# Designing a minibinder for a Gemmata carboxypeptidase regulatory-like domain-containing protein

The target is a carboxypeptidase regulatory-like domain-containing protein from Gemmata.

Target sequence: MRIWLTMAAVCAALAAAGCGSKRPGEVPVYPVKGRVTFRGEPMPHAVVTFYPLGQPFAQALKCRANADPDGNYRLTTYELNDGAPEGEYGVILYVPPAPPEPHALEVPNPPDRLKGAYLDPAKSKLRYTVRPEPNTINIDLP

Starting binder sequence: MAEKYVEKIIEIVKEFPNFELVGVSVGKDGKTINLKILIKPNYSQKELEELHEKLKELVKEMPEDFEFRLFLISWGGNTIPIRLPKKQ

Structure prediction before any mutation:
């Protein structure tokens, strides 16, 4: 934890301010960032969806991210990288294969590198808590 | 009038080789302008945040009644809807 002192300091510095929304029906959100790995390997381009537990998936407010080339992600709910409401979450993941070239624009529906293990909310067992503070949530898949 | 702001959006997105404006539409309410932006695989979060800030500055010039929504389309076909910065 000595090497993570800066993370703790950053989290403490941001804990006083949630990224609240001012629109009717919207709720306060708190930053969420992290990295997706599978057996220690970063998962570039992973499609990350957090959904609140305790309500039907179809009606749940989803919080989404696309992992960057290093597997890092930041959740968006209302505005770019604003995070998610506090609460308990399930997570579904889709991980496309590497693009055929760095500037690829064609986006077919390529097969999931995780072979569907986390695509179905009824099957995914990923569970995380979003606290009313800045959150670092690493998704380390076995 | 909307054409003027669309032209400015095009110029802003052109500054970023890893992003491409692939669609502009107006919502049923006549007040929501939807921007579809394709994100190339080698983008960085810093580039995305820079694009977002430039669009926020442009939005300040828009009439209060209008809203921009950003649809970020990534490799793999995923789309993330994002409210472009709230006007005052």
């Amino acid at each position: 934890m000595r090497i993570w002192l800066t993370m703790a300091a950053v989290c403490a510095a941001l804990a006083a301010a949630g990224c609240g929304s001012k629109r009717p029906g919207e709720v306060p959100v708190y930053p969420v960032k992290g990295r997706v790995t599978f057996r220690g390997e970063p998962m570039p381009h992973a499609v990350v969806t957090f959904y609140p537990l305790g309500q039907p998936f179809a009606q749940a407010l989803k919080c989404r991210a696309n992992a960057d080339p290093d597997g890092n992600y930041r959740l968006t709910t209302y505005e770019l990288n604003d995070g998610a409401p506090e609460g308990e979450y399930g997570v579904i993941l889709y991980v496309p294969p590497a693009p055929p070239e760095p500037h690829a624009l064609e986006v077919p529906n390529p097969p999931d590198r995780l072979k569907g293990a986390y695509l179905d909310p009824a099957k995914s067992k990923l569970r995380y808590t979003v606290r009313p503070e800045p959150n670092t949530i690493n998704i380390d898949l076995p | 009038m909307a054409e003027k702001y669309v032209e400015k959006i095009i110029e802003i997105v052109k500054e970023f080789p890893n992003f491409e404006l692939v669609g502009v539409s107006v919502g049923k309410d006549g007040k929501t302008i939807n921007l579809k932006i394709l994100i190339k695989p080698n983008y960085s979060q810093k580039e995305l945040e820079e694009l977002h800030e430039k669009l926020k500055e442009l939005v300040k010039e828009m009439p209060e009644d209008f809203e921009f929504r950003l649809f970020l389309i990534s490799w793999g076909g995923n789309t993330i809807p994002i409210r472009l910065p709230k006007k005052q």

Every structure and binding effect described here is a computed estimate, plausible but not measured.

## 1. What do K40R, I80V and R83I do to the starting binder?

This variant is predicted to bind more weakly, so the starting design remains the template, the best so far. In that design, binder K40 lies against target H103, and binder I80 against target R64, A65 and T76. Binder R83 forms salt bridges with target E26 and E79 and a hydrogen bond to target S21, which an isoleucine side chain cannot do. That loss may matter, but the variant has no reliable modelled pose to confirm it.

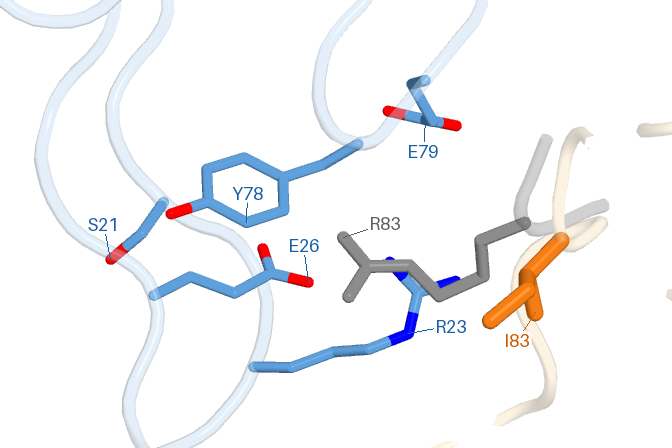
R83I near target S21, R23, E26, Y78 and E79, with the old side chain gray, the new one orange and target residues blue. Only one of the repeated predictions is pictured each time, with dashes for its possible hydrogen bonds; only those that persist from model to model count as bonds in the text.

## 2. How does the binder respond to Q45F and G76A?

It is predicted to bind more tightly, and this variant becomes the template. On the binder's second helix, Q45 gives up a hydrogen bond to target N81, while F45 settles against target D68, N72, Y73 and R74. In a binder loop, G76 only grazes the target, whereas A76 rests on target P96. Added packing at either site plausibly outweighs the lost contacts, which include those of binder S74 with target N66.

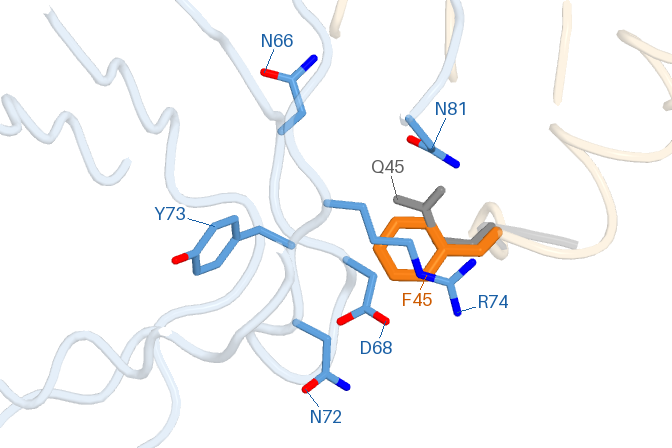
Q45F with target N66, D68, N72, Y73, R74 and N81.

## 3. What comes of Y43V, L48M and E67D?

Predicted binding is weaker, and the template stays. Valine cannot reproduce the hydrogen bond from binder Y43 to the backbone of target N66. Binder D67 keeps its negative charge but loses the salt bridge to target R23, probably because it is shorter. Binder M48 still meets target L80, so the two polar losses are the more visible suspects.

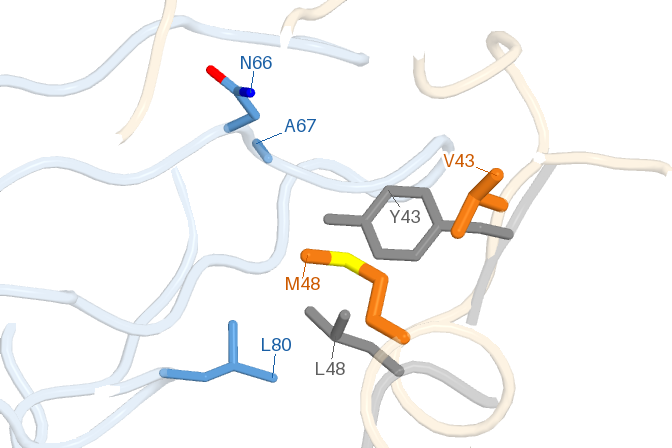
Y43V and L48M with target N66, A67 and L80.

## 4. What is the effect of L48F with R83S?

The variant is predicted to bind much more weakly and is dropped. Phenylalanine adds bulk where binder L48 meets target L80, and serine removes the charge that binder R83 offers target E26 and E79. Either could be costly, but the model cannot place this binder with any certainty.

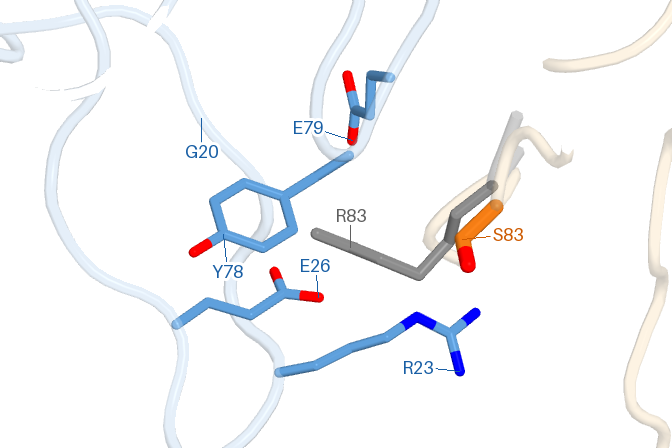
R83S with target R23, E26, Y78 and E79.

## 5. How do L48I, S74G and R83K fare?

Together they are predicted to weaken binding sharply, leaving the template unchanged. Binder I48 still lies on target L80, and binder position 74 only brushes target N66 before and after. Binder K83 keeps the salt bridge to target E26 but loses the one to E79, along with packing on target Y78 and E79. Arginine's broader charged tip may be what spans both glutamates. A new backbone hydrogen bond from binder L84 to target R23 does not appear to compensate.

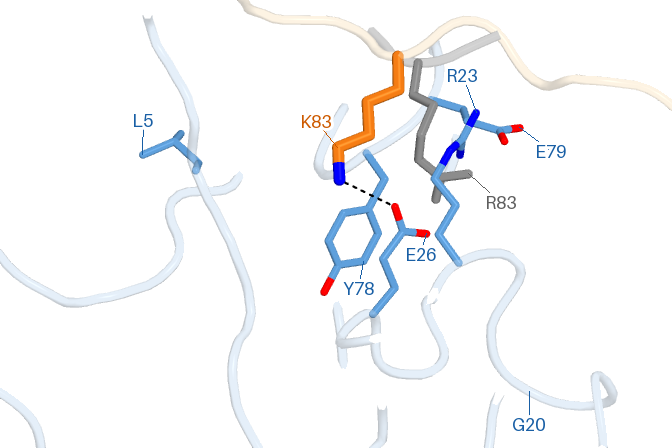
R83K with target R23, E26, Y78 and E79.

## 6. What follows from Y43G, L48M and A76S?

The binder is predicted to bind more weakly, so none is kept. Binder M48 and S76 preserve the contacts with target L80 and P96, respectively. Binder G43, with no side chain, loses the hydrogen bond to target N66, and binder I82 slips off target T76. Y43 has now been removed in two weaker variants, though both also carry L48M.

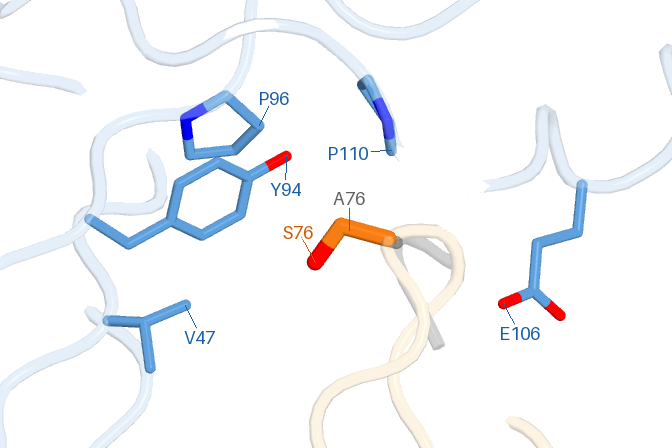
A76S with target V47, Y94, P96 and P110.

## 7. What happens with F45L, L48F and A76E?

Much weaker binding is predicted, and the template stands. Binder position 45 loses the ring that covers target Y73 and R74, position 48 grows beside target L80, and position 76 gains a charge next to the nonpolar target P96. These are chemical suspicions only, since no dependable pose emerges.

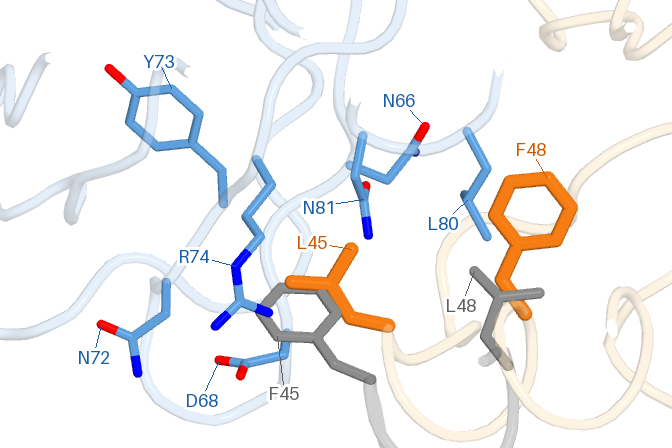
F45L and L48F with target D68, N72, Y73, R74 and L80.

## 8. Where do F45V, E67D and A76Y lead?

This variant is also predicted to bind far more weakly and is set aside. Binder V45 offers much less surface than phenylalanine, D67 has less reach toward target R23, and Y76 may crowd the spot on target P96 that alanine occupies. The pose is too uncertain to test these ideas.

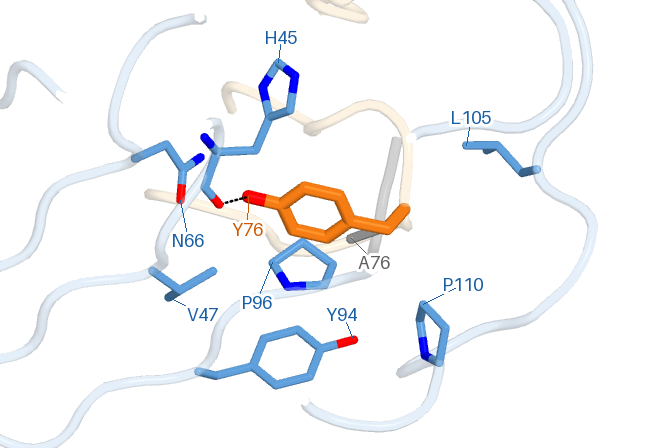
A76Y with target H45, V47, Y94, P96 and P110.

## 9. What do Y43H, F45Y and N78R bring?

They bring a large predicted loss of binding and are not carried forward. Binder H43 no longer bonds to target N66. Binder Y45 adds hydrogen bonds to the backbone of target N66 and R74 but leaves N72. On the binder's fourth strand, R78 stays on target V47, reaches Y94 and trades the hydrogen bond to N66 for one to N109. With gains as well as losses, the contacts do not explain so large a drop.

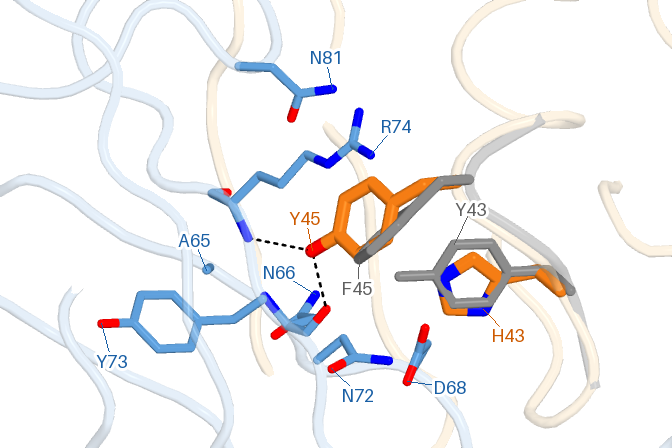
F45Y and Y43H with target N66, D68, N72, Y73, R74 and N81.

## 10. How do E67G, R83A and P85H affect the binder?

It is predicted to bind much more weakly, and the template is retained. Binder G67 loses the salt bridge to target R23, and binder A83 loses those to target E26 and E79. Binder H85 lies against target E79 as proline does, while binder N78 loses its hydrogen bond to target N66. Stripping away the complementary charges is a likely cause.

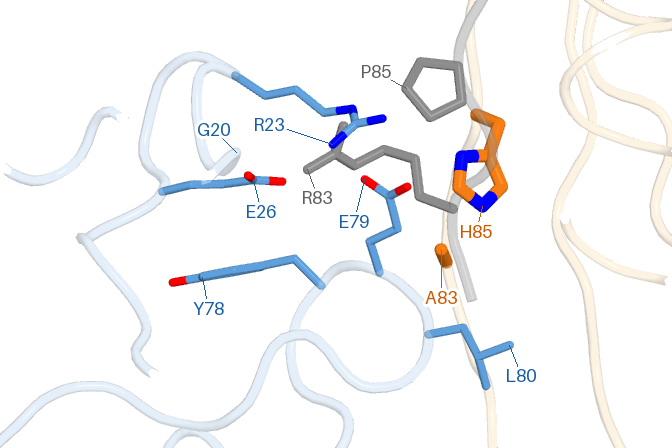
R83A and P85H with target R23, E26, Y78 and E79.

## 11. What results from F45H, W75N and N78A?

The prediction is weaker binding, so the template holds. Binder H45 touches target D68 and bonds to the backbone of N72 but no longer covers Y73 or R74. Binder W75 spreads over target P96, A98, P99 and P100, a nonpolar loop that the small, polar N75 only skims. Binder A78 keeps target V47 but cannot bond to N66. Lost aromatic packing probably contributes, despite a new contact between binder A76 and target Y94.

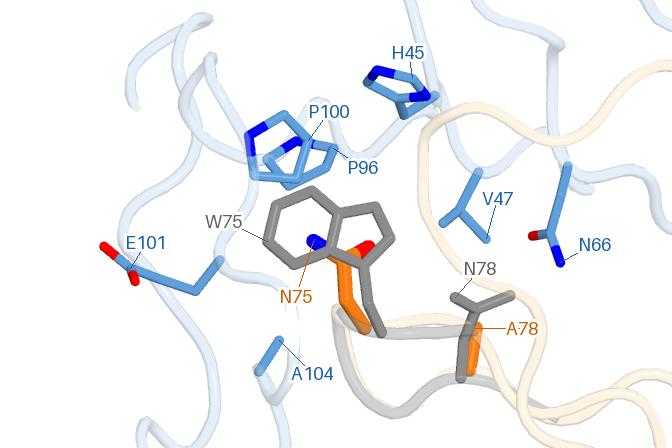
W75N and N78A with target H45, V47, N66, P96 and P100.

## 12. What happens when L48V is paired with E67M?

The pair is predicted to bind more weakly and is discarded. Binder V48 still reaches target L80, although binder I82 loses target T76. Binder M67 lies against target R23 but has no charge for a salt bridge, suggesting that contact alone may not be enough there.

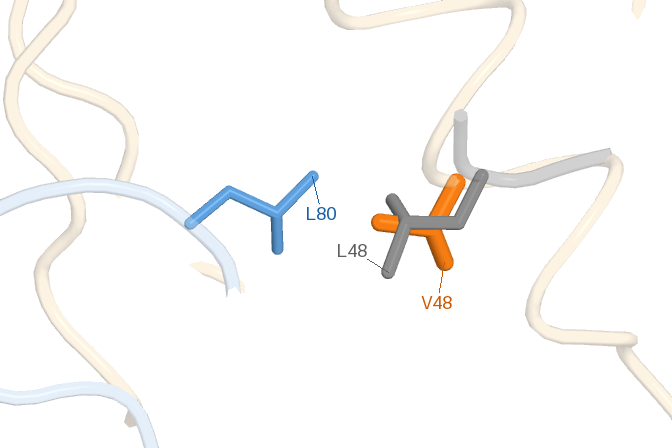
L48V with target L80.

## 13. How does the binder do with P41H and F45D?

Predicted binding weakens, and the template is unchanged. Binder H41 keeps the proline's contact with target P99. Binder D45 gains a salt bridge to target R74 but gives up the ring's broad packing. An exposed salt bridge competes with water, so this may be a poor trade.

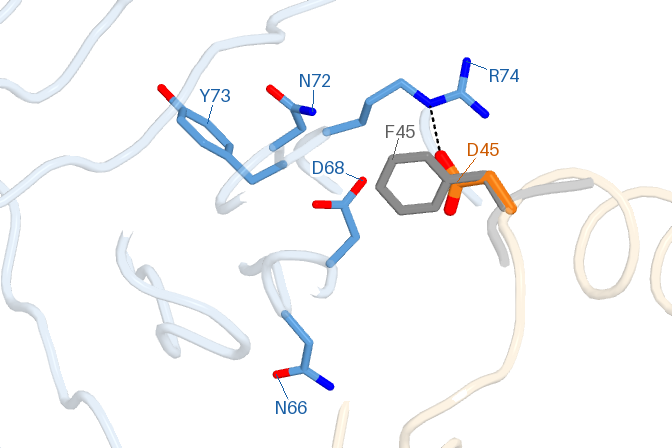
F45D with target D68, N72, Y73 and R74.

## 14. What is the outcome of N78D, I80M and R83K?

This variant is predicted to bind far more weakly and is not kept. Binder D78 exchanges the hydrogen bond to target N66 for a salt bridge to target R64. Binder M80 stays on target R64 and T76 but leaves A65 and N66. Binder K83 again pairs with target E26 and misses E79, a recurring loss that may contribute to both lysine variants' results.

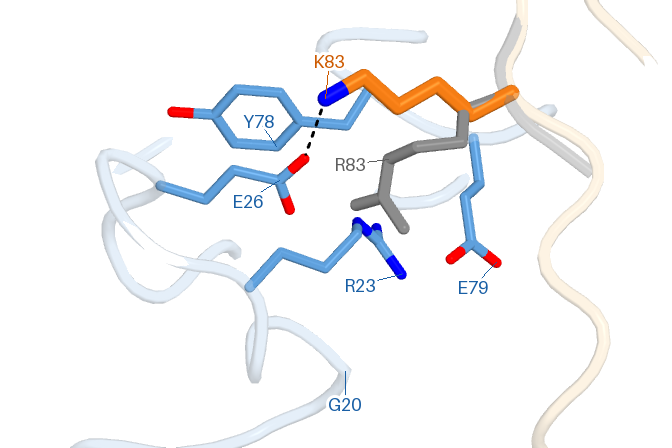
R83K with target R23, E26, Y78 and E79.

## 15. What comes of W75Y, N78H and I82V?

The binder is predicted to bind more tightly, making this variant the new template. Binder Y75 stays on target P96 and P99, gives up A98 and P100, and adds packing on target H45 and a hydrogen bond to the backbone of P97. Binder H78 loses the bond to target N66 but lies against both V47 and Y94. Binder V82 keeps target E79 and L80 while leaving T76, and binder Y43 gains contact with target D68. The two new rings may fit this surface better, but no mutation can be credited alone.

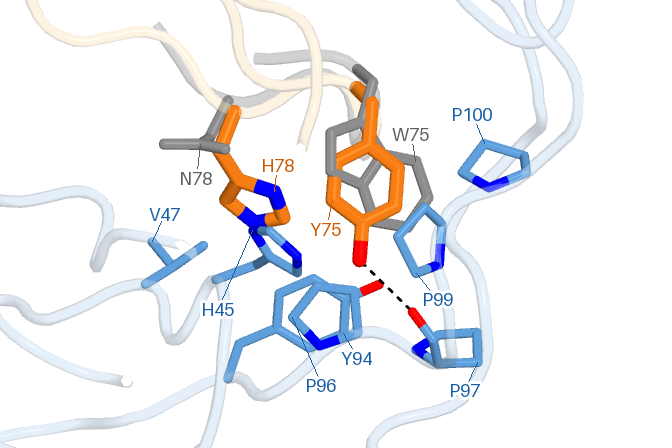
W75Y and N78H with target H45, V47, Y94, P96, P97 and P99.

## 16. What do H52D and L70M do?

Predicted binding is about the same, so the template stays. Binder D52 touches target L80 as histidine does, and binder position 70 has no lasting target contact either way. A salt bridge appears between binder K56 and target E79, without a clear overall benefit.

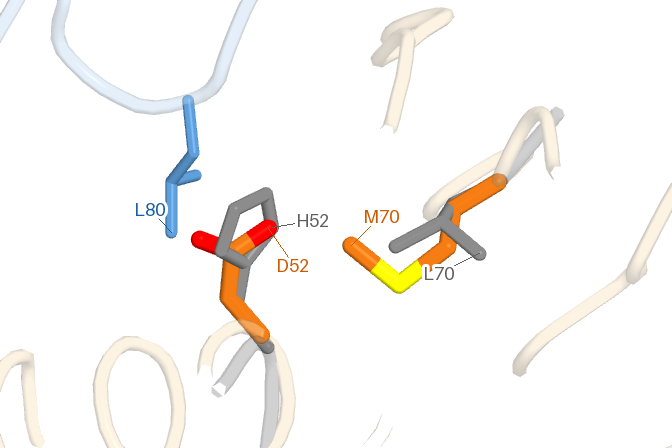
H52D and L70M with target L80.

## 17. What is the effect of F16Y and V24I?

The variant is predicted to bind more weakly and is dropped. Neither binder position, one in a loop and one on the first strand, holds a target contact before or after. Binder I80 does lose target N66, so a small shift in the binder's fold is possible, but the contacts give no direct explanation.

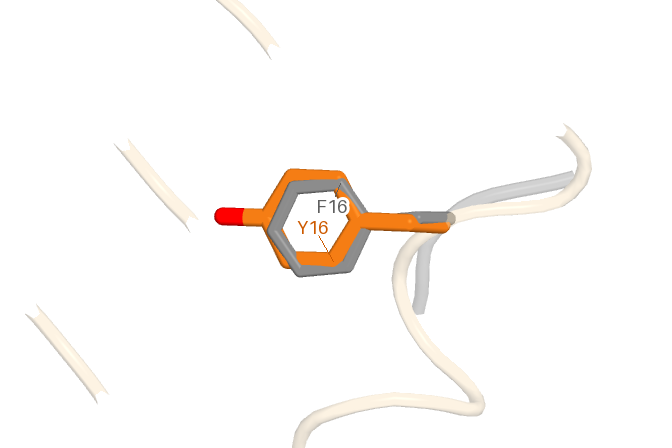
F16Y, with no target residue close enough to be drawn.

## 18. How does H52D fare alongside L84I?

Binding is predicted to be essentially unchanged, and the template is retained. Binder D52 again lies against target L80, while binder position 84 makes no persistent contact as leucine or isoleucine. Position 52 seems to tolerate aspartate.

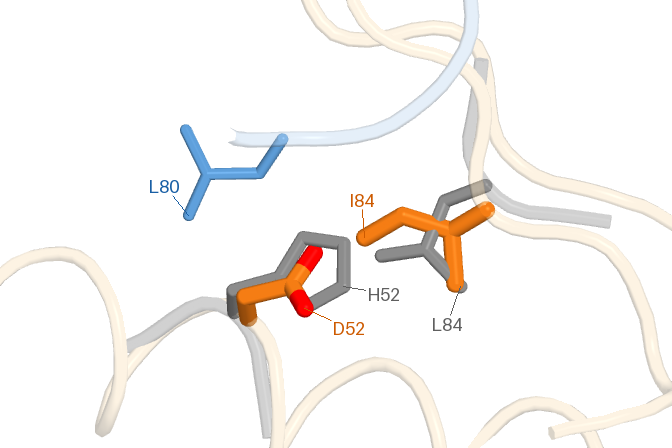
H52D and L84I with target L80.

## 19. What follows from T32D, I39L and H52D?

Weaker binding is predicted, and the template stands. Binder D52 keeps target L80, and positions 32 and 39 on the binder's second strand have no stable target contact. Elsewhere, binder Y43 loses target D68 and binder I80 loses target N66. Since two other H52D variants make little difference, an indirect effect of T32D or I39L is the likelier cause.

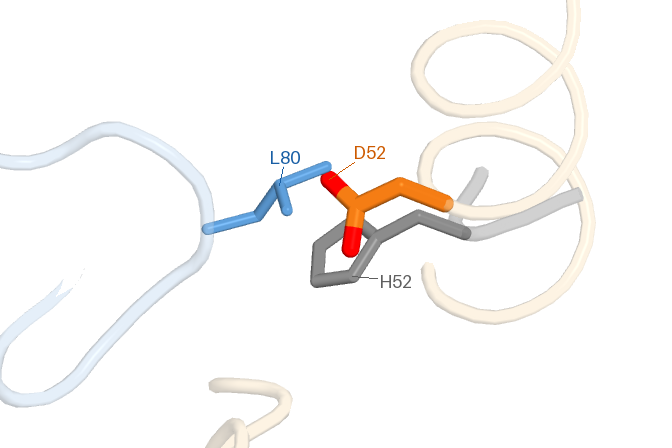
H52D with target L80.

## Which design comes out best?

Variant 15, carrying Q45F, W75Y, G76A, N78H and I82V, is predicted to bind far more tightly than the starting design, with a confidently modelled interface.

Final binder sequence: MAEKYVEKIIEIVKEFPNFELVGVSVGKDGKTINLKILIKPNYSFKELEELHEKLKELVKEMPEDFEFRLFLISYAGHTIPVRLPKKQ

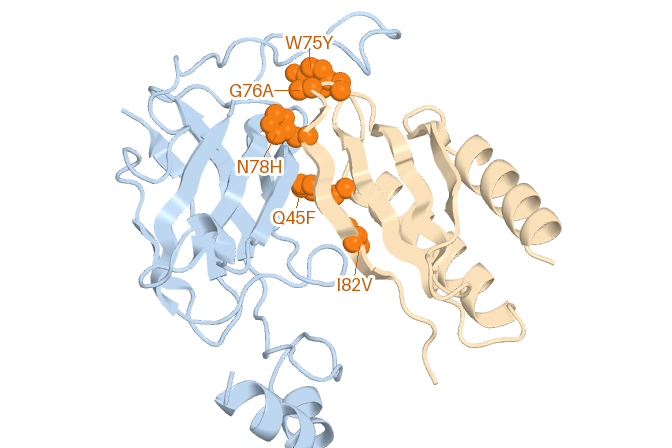
The whole final complex, with the target pale blue, the binder pale orange and side chains that differ from the start as orange spheres.

## What does this target want from a binder?

The predictions favor aromatic side chains on two patches. On one, binder F45 covers target D68, N72, Y73 and R74, while Y43 bonds to the backbone of target N66. On the other, binder Y75 and a small A76 meet the target's proline-rich loop, with H78 on target V47 and Y94.

They also favor complementary charges with long reach: binder R83 for target E26 and E79, and binder E67 for target R23. Binder E49 adds a modelled salt bridge to target R74. Medium-sized nonpolar residues complete the interface, with binder L48 and V82 on target L80, and binder I80 on target R64, A65, N66 and T76. Position 52 appears more permissive.

The predictions argue against replacing binder Y43, F45, L48, E67 or R83, even with similar residues, and against large or polar side chains at position 76. Conservative mutations away from the interface can also carry a predicted cost. Because every variant combines mutations, these preferences are inferred from patterns and are not isolated effects.